# Nanobody design review: a TlpA family protein disulfide reductase

The nanobody covered a loop-rich surface of a TlpA family protein disulfide reductase from Chitinophagaceae, where tryptophans, acidic side chains and exposed backbone lay beside short stretches of helix. All structures and effects on binding described here were computed, not measured.

Target sequence: MKQLLFAGLLLLAANTLVQAQPKKGEQAPDISIPNAQGKTVKLSSLKGKVVLIDFWASWCGPCRKAMPGLRTNYAAFKAKGFEIYGVSLDENKNAWKKAVAADQITWIQVNEPGGWESHTARAWNIEQLPSAFLLDKQGKIVATDPTEAQLKALLQTMLP

Starting nanobody: EVQLVESGGGLVKPGGSLRLSCAASGFDISGYGMAWFRQAPGKEREFVSKIIGGDKKFYADSVKGRFTISRDNAKNSLYLQMNSLRAEDTAVYYCARLKGFRSNTAGIWGQGTLVTVSS

The two are predicted to dock like this:
């Protein structure tokens, strides 16, 4: 009895060391990190909206190339209840802020120290950029890494 | 099509230097972990070096201080500067795109380029 419980606890500890990326159909883990002004913005505070979580960085070429499409969809669907929760993996906050300005990003932007090894990047097992997750109004993941066209189609369906 | 093409291999004397290049096409290397692996005759392919987002660089102990990984995102190319070469560095060297930034496991391989270190 005690040996089986100890072995079971060891297996659970091993499982917690190997974080799986949140998947379609799962409830998104909360994110609670500061914006550029140091104010904490919780992902969970956006329940009731359709939310795109956008993991990116200023040094990520494909992230930067995707920003015009994100701006187009944000402009089209913001008023209908769409929000973008941008999570920067920049370790240099000045580079982050310059990229936000240069790419004309107007949606929520948060960043925490540690880049790839930050608490959030590890908890979400972010292993490449860009990485994006679309949440329904209840915070359930309904798509991962949608293209610009896929995102538009999903938003048209979810926010008619 | 995703493709990795290595070049720069050749024959060199012990203590010499070589610079390997890897041209990537079909994807932007700045969004991925990129690596060099090598395979000596009769041995398994082994990790040499990787470069990940934010230009963070990692090296196998056997090459630290002698090899330098770098990349040029504008040319979409990965490099390995190899200095103070030794006979045990003789291998086919492979450029790779990693499955993830924390992984030393390749998802995509190049064809390889042969490096021979011999007197």

Numbering runs sequentially along each chain and follows no antibody scheme.

In the starting model, binder CDR1 placed D28 against target P62, while S30 and G31 hydrogen bonded to the backbone of target G61 and L129, respectively. In CDR2, the G53 backbone bonded to target W116, and K56 formed a salt bridge with target E91. In CDR3, F101 lay against target W116, E127 and Q128, and R102 paired with target E117 and E127.

## 1. R102Y

Changing the binder's CDR3 arginine to tyrosine, R102Y, scored below the starting design. Besides its salt bridges, R102 had hydrogen bonded to target N125 and the backbone of W116, A121 and I126. Tyrosine rested against target W116, E117 and R122, but of those bonds it kept only the one to W116. Losing this polar network probably outweighed any relief from repulsion by target R122.

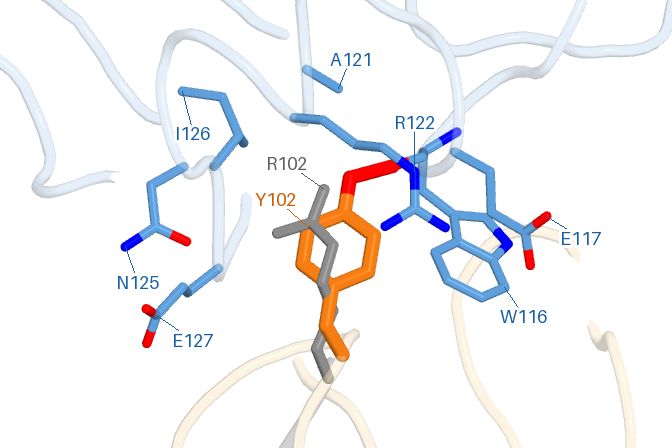
R102Y among target W116, E117, R122 and E127, with the old side chain gray, the new one orange and target residues blue. Only one of the repeated predictions is pictured each time, with dashes for its possible hydrogen bonds; some don't hold up in repeat predictions, and the text doesn't count them.

## 2. K99E+F101R

With K99E+F101R in CDR3, the mutant ranked far lower than the start. Binder K99 had made no lasting contact, whereas F101 had combined aromatic packing with a backbone pairing to target E127. The mutant could not be placed reliably on the target. Exchanging the ring for a charged side chain was a plausible cause, but the charge reversal at 99 may also have contributed.

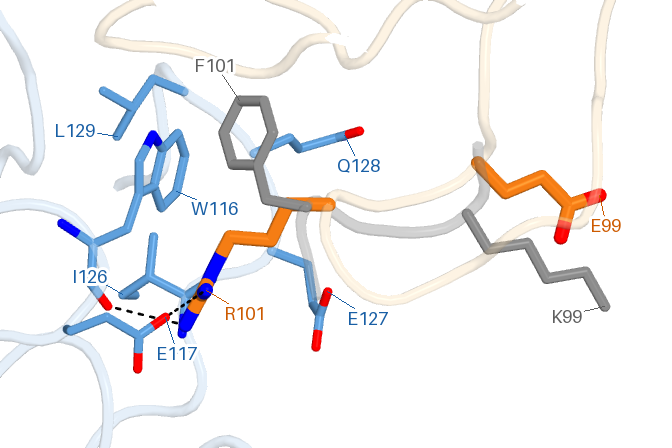
K99E+F101R, shown with target W116, E117, E127, Q128 and L129.

## 3. S30T+G31N

The calculation strongly disfavored the CDR1 pair S30T+G31N relative to the start. The original residues had bonded to the target backbone at G61 and L129, and no dependable binding mode emerged for their replacements. A branched threonine or a larger asparagine might have crowded this close approach, though their effects could not be separated.

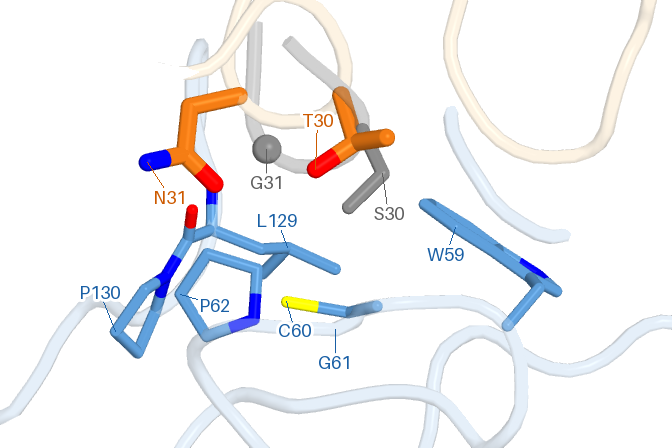
S30T+G31N beside target W59, C60, G61, P62 and L129.

## 4. G54F+F101H

The modelled interface deteriorated when G54F+F101H altered CDR2 and CDR3 of the starting design. Binder F54 leaned on target W59, which glycine had only grazed. H101 stayed against target W116 and bonded to the backbone of W116 and I126, but gave up the phenylalanine's contacts with E127 and Q128. Binder R102 also lost its bonds to E127, and G53 its bond to W116. A looser hold on E127 may explain the result.

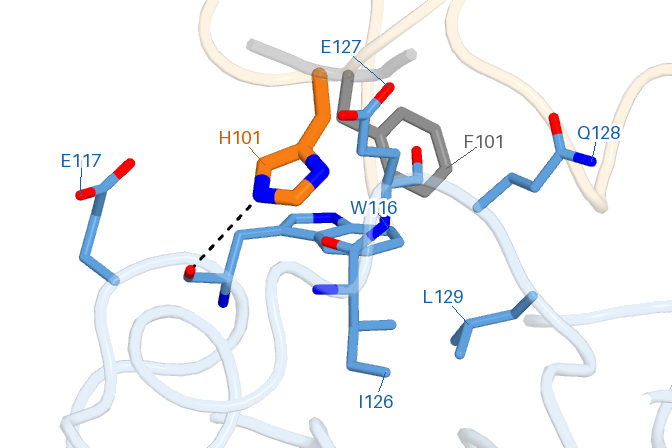
The F101H change with target W116, I126, E127 and Q128.

## 5. R102D

R102D, a charge reversal in CDR3, scored far below the start. Arginine had bridged target E117 and E127, while the aspartate mutant yielded no trustworthy complex. Aspartate is short, negative and unable to donate side-chain hydrogen bonds, so it was probably a poor match for these carboxylates and backbone carbonyls, even with target R122 nearby.

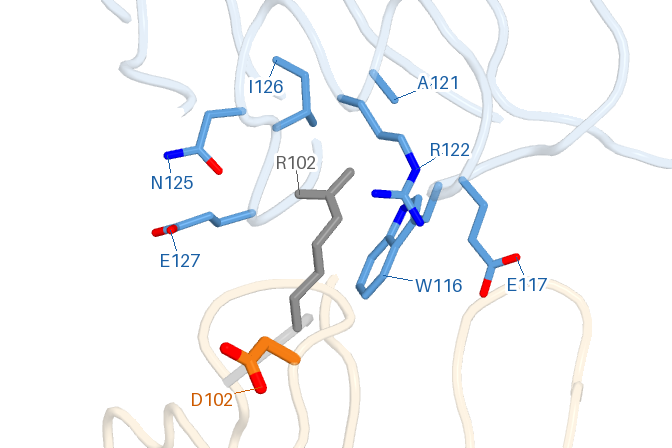
R102D amid target W116, E117, R122, N125 and E127.

## 6. D28R+S30I

The CDR1 mutant D28R+S30I ranked much lower than the start. Binder D28 had rested on target P62, and S30 had bonded to the G61 backbone. The mutant's position was too uncertain to read new contacts. Isoleucine removed a hydroxyl and arginine added bulk and opposite charge, and either could have unsettled the loop.

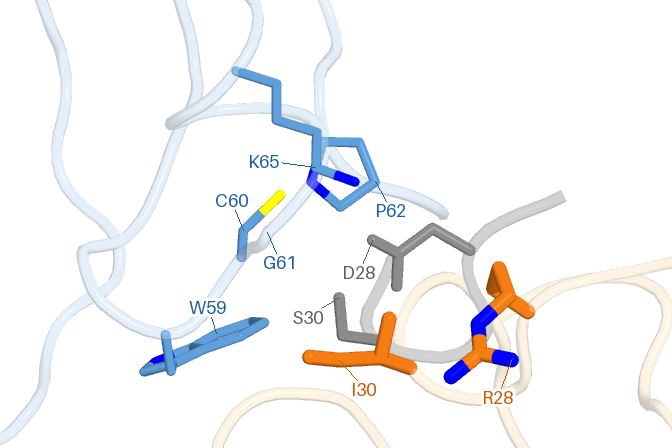
D28R+S30I next to target G61, P62 and K65.

## 7. G100N+F101S

G100N+F101S, at adjacent CDR3 positions, was disfavored against the start. Binder N100 made fuller contact with target E127 than glycine had, but S101 retained only the packing on W116. Binder G53 lost its bond to W116, and R102 traded contacts with target A121 and R122 for packing on E117. As with histidine, a smaller residue at 101 seemed to cover too little surface, although neither was tested alone.

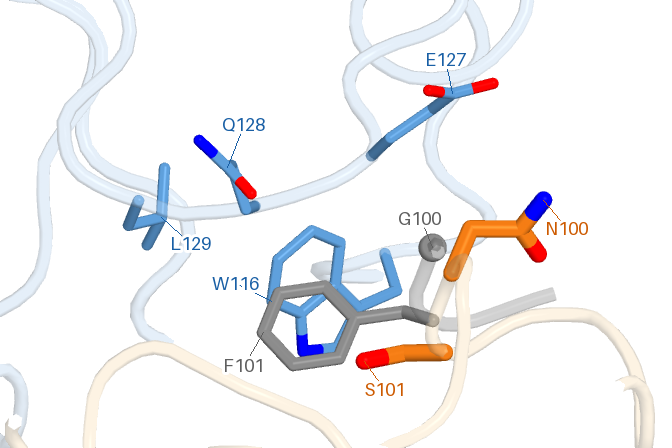
G100N+F101S with target W116, E127, Q128 and L129.

## 8. Y32F+I52N

Combining CDR1 and CDR2 changes in Y32F+I52N left the ranking about level, and the start remained the best design so far. Binder F32 and N52 settled against target Q128 and W116, respectively, which their predecessors had only brushed. Binder K56, F101 and R102 gained packing too, but CDR3 lost hydrogen bonds to target E127 and A121. These gains and losses may have cancelled.

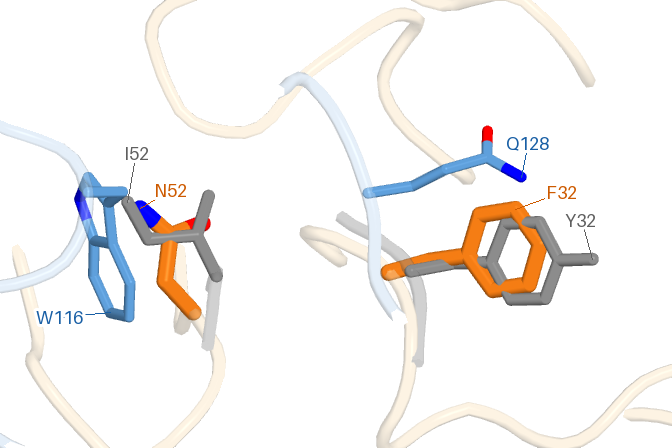
Y32F+I52N alongside target W116 and Q128.

## 9. I52V

The modelled interface improved over the start with I52V in CDR2. Valine, one carbon smaller, sat against target W116, where isoleucine had made only glancing contact. Binder K56 and F58 also closed onto W116, and Y32 onto target Q128, while R102 lost contacts with target A121 and R122. The smaller nonpolar side chain may have let CDR2 fit more closely around the tryptophan. I52V was carried forward.

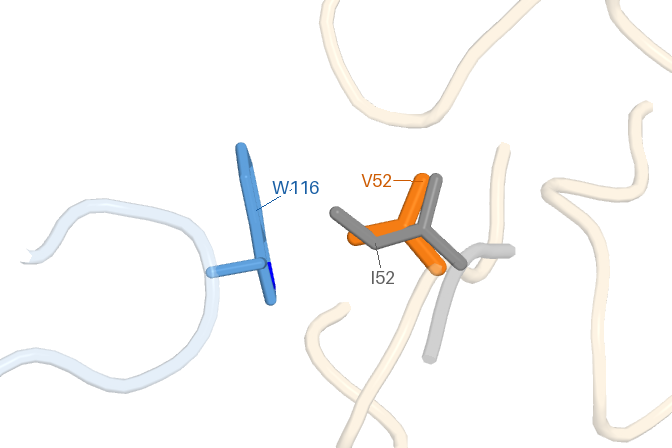
I52V beside target W116.

## 10. G31A+G54A

Adding G31A+G54A, in CDR1 and CDR2, gave a mutant that ranked higher than the I52V design. Binder A31 exchanged the backbone bond with target L129 for packing on P62, and A54 rested on target W59. Binder Y32 eased off Q128, while G53 lost its bond and F58 its packing to W116. Methyl groups plausibly filled small gaps beside the proline and tryptophan rings, or stiffened the loops. Neither change was isolated, and both were kept.

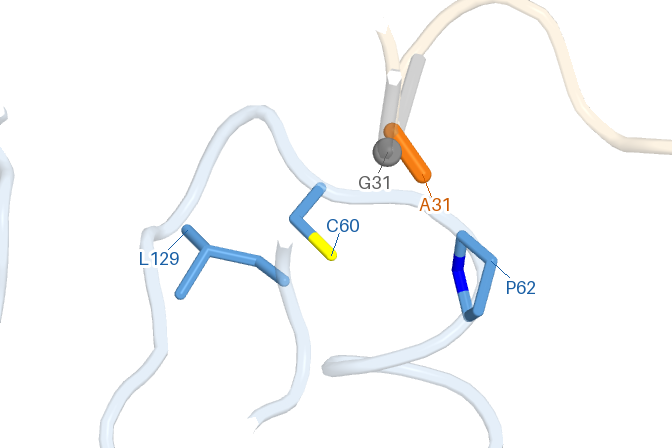
The G31A change near target C60, P62 and L129.

## 11. S30Q+R102L

S30Q+R102L, in CDR1 and CDR3, scored far below the best design so far. Binder Q30 kept the bond to the target G61 backbone and added one to that of W59. L102 lay against target W116, E117 and R122 but made none of arginine's hydrogen bonds. Binder F101 also lost its backbone pairing with E127, and A31 left P62. The earlier changes at 102 pointed to arginine's removal as the likelier cause.

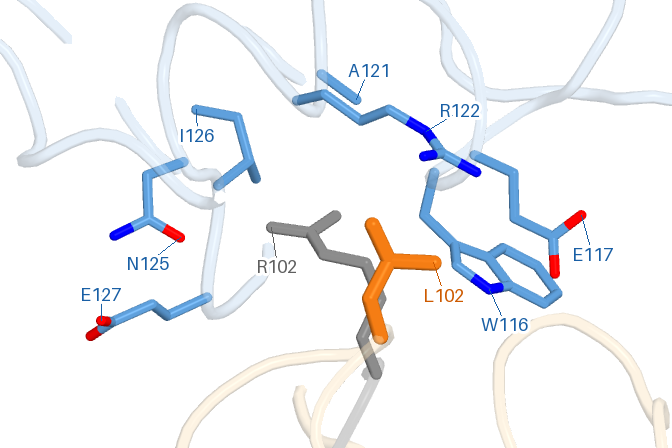
The R102L change among target W116, E117, R122, N125 and E127.

## 12. Y32F

On its own, Y32F in CDR1 ranked about even with the best design so far and was not retained. Both rings merely skimmed target Q128, and no other contacts shifted. The tyrosine hydroxyl therefore appeared to contribute little here.

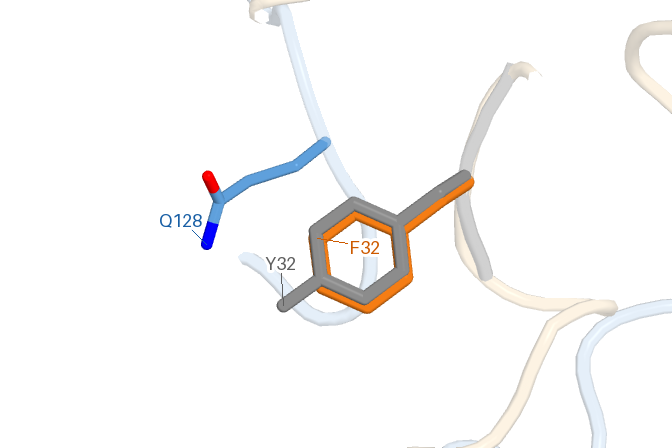
Y32F next to target Q128.

## 13. F58Y+F101Y

The calculation favored F58Y+F101Y, in CDR2 and CDR3, over the best design so far. Binder Y101 preserved the ring's packing on target W59, W116, E127, Q128 and L129, along with the backbone pairing to E127. It added hydrogen bonds to Q128 and the L129 backbone. Binder Y58 only just reached W116, where F58 had no persistent contact. This suggested that the hydroxyl at 101 mattered more, but no mutant separated the two changes. Both were carried forward.

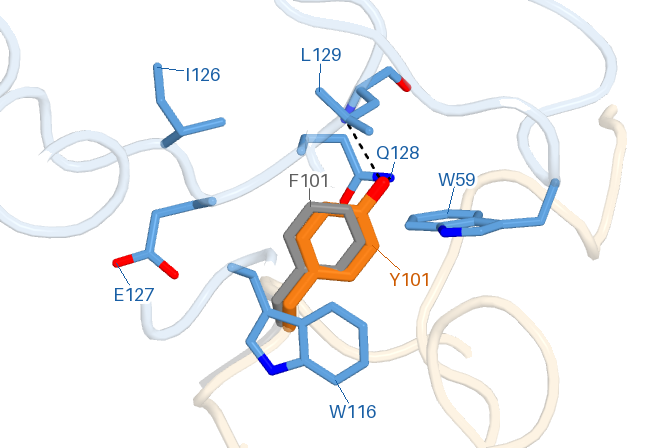
The F101Y change with target W59, W116, E127, Q128 and L129.

## 14. Y101W

Enlarging the CDR3 ring with Y101W made the modelled interface deteriorate sharply from the best design so far. Tryptophan reached additional target residues, L89 and I126, but lost tyrosine's hydrogen bonds to Q128 and L129. Binder Y58 gained packing on W116 and R102 shifted from E117 toward E127, while K56 lost its salt bridge to target E91. Broader packing apparently did not repay the missing polar contacts.

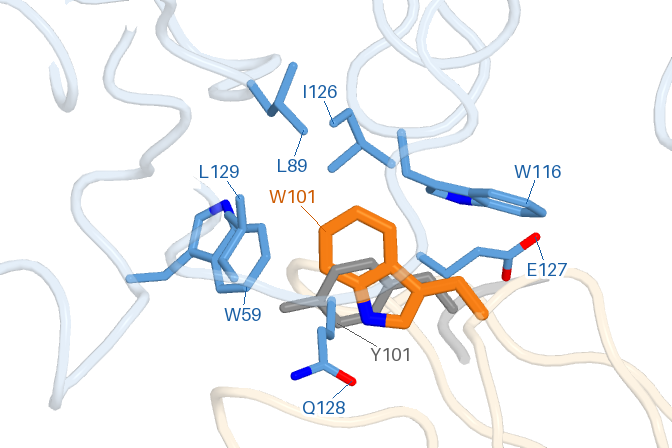
Y101W among target W59, L89, W116, I126, Q128 and L129.

## 15. V52L+G53K

The CDR2 pair V52L+G53K ranked far lower than the best design so far. Binder V52 had sat on target W116, with G53 at the fringe of W59 and W116. No reliable arrangement was found for the mutant, so contacts could not explain the drop. Both changes added bulk near the tryptophans, making crowding a reasonable guess.

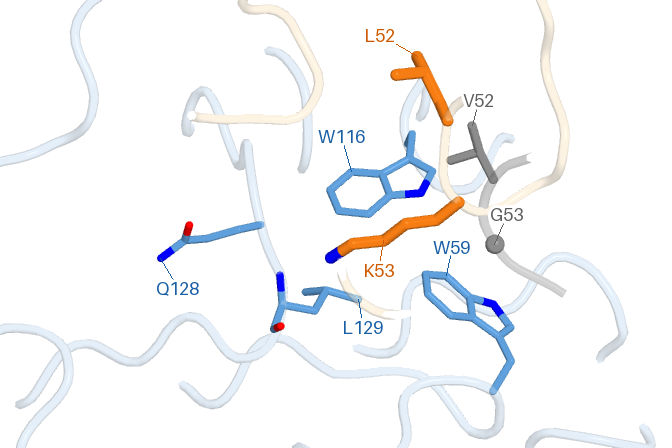
V52L+G53K with target W59, W116, Q128 and L129.

## The resulting design

The best design overall was mutant 13, carrying G31A+I52V+G54A+F58Y+F101Y. It ranked far higher than the start, and its interface was predicted with confidence.

Final sequence: EVQLVESGGGLVKPGGSLRLSCAASGFDISAYGMAWFRQAPGKEREFVSKIVGADKKYYADSVKGRFTISRDNAKNSLYLQMNSLRAEDTAVYYCARLKGYRSNTAGIWGQGTLVTVSS

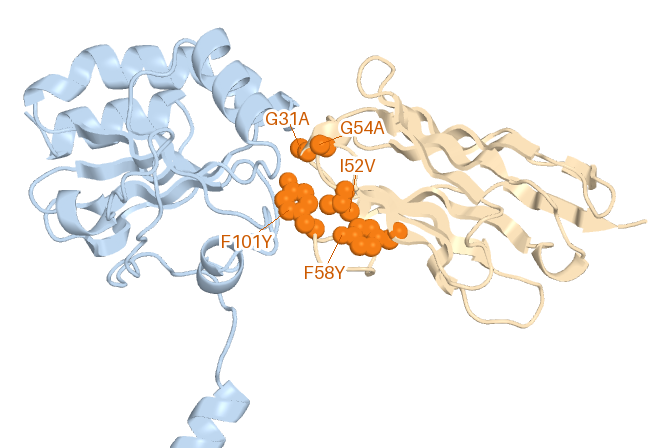
The whole final complex, with the target pale blue, the binder pale orange and side chains that differ from the start as orange spheres.

## What this target wants from a binder

The predictions favored an interface carried by binder positions 101 and 102. At 101, the preferred residue was tyrosine, whose ring packed against target W59, W116 and the E127 to L129 stretch while also offering a hydrogen-bonding hydroxyl. Tryptophan was strongly disfavored, and mutants containing histidine, serine or arginine also ranked lower. At 102, arginine suited the acidic side chains and exposed backbone, and every replacement tried scored below it.

Around this core, the calculation favored small nonpolar side chains: valine at 52 against target W116, and alanines at 31 and 54, tested together, against target P62 and W59. The final model also held binder S30 bonded to the target G61 backbone, with salt bridges from binder D28 to target K65 and binder K56 to target E91. Position 32 accepted tyrosine or phenylalanine.

The predictions argued against removing R102, resizing the ring at 101, or placing bulky residues at 28, 30, 31, 52 and 53, although that last caution rested on paired changes. Extra packing alone did not ensure better predicted binding, particularly when it displaced hydrogen bonds to the target's E127 to L129 loop.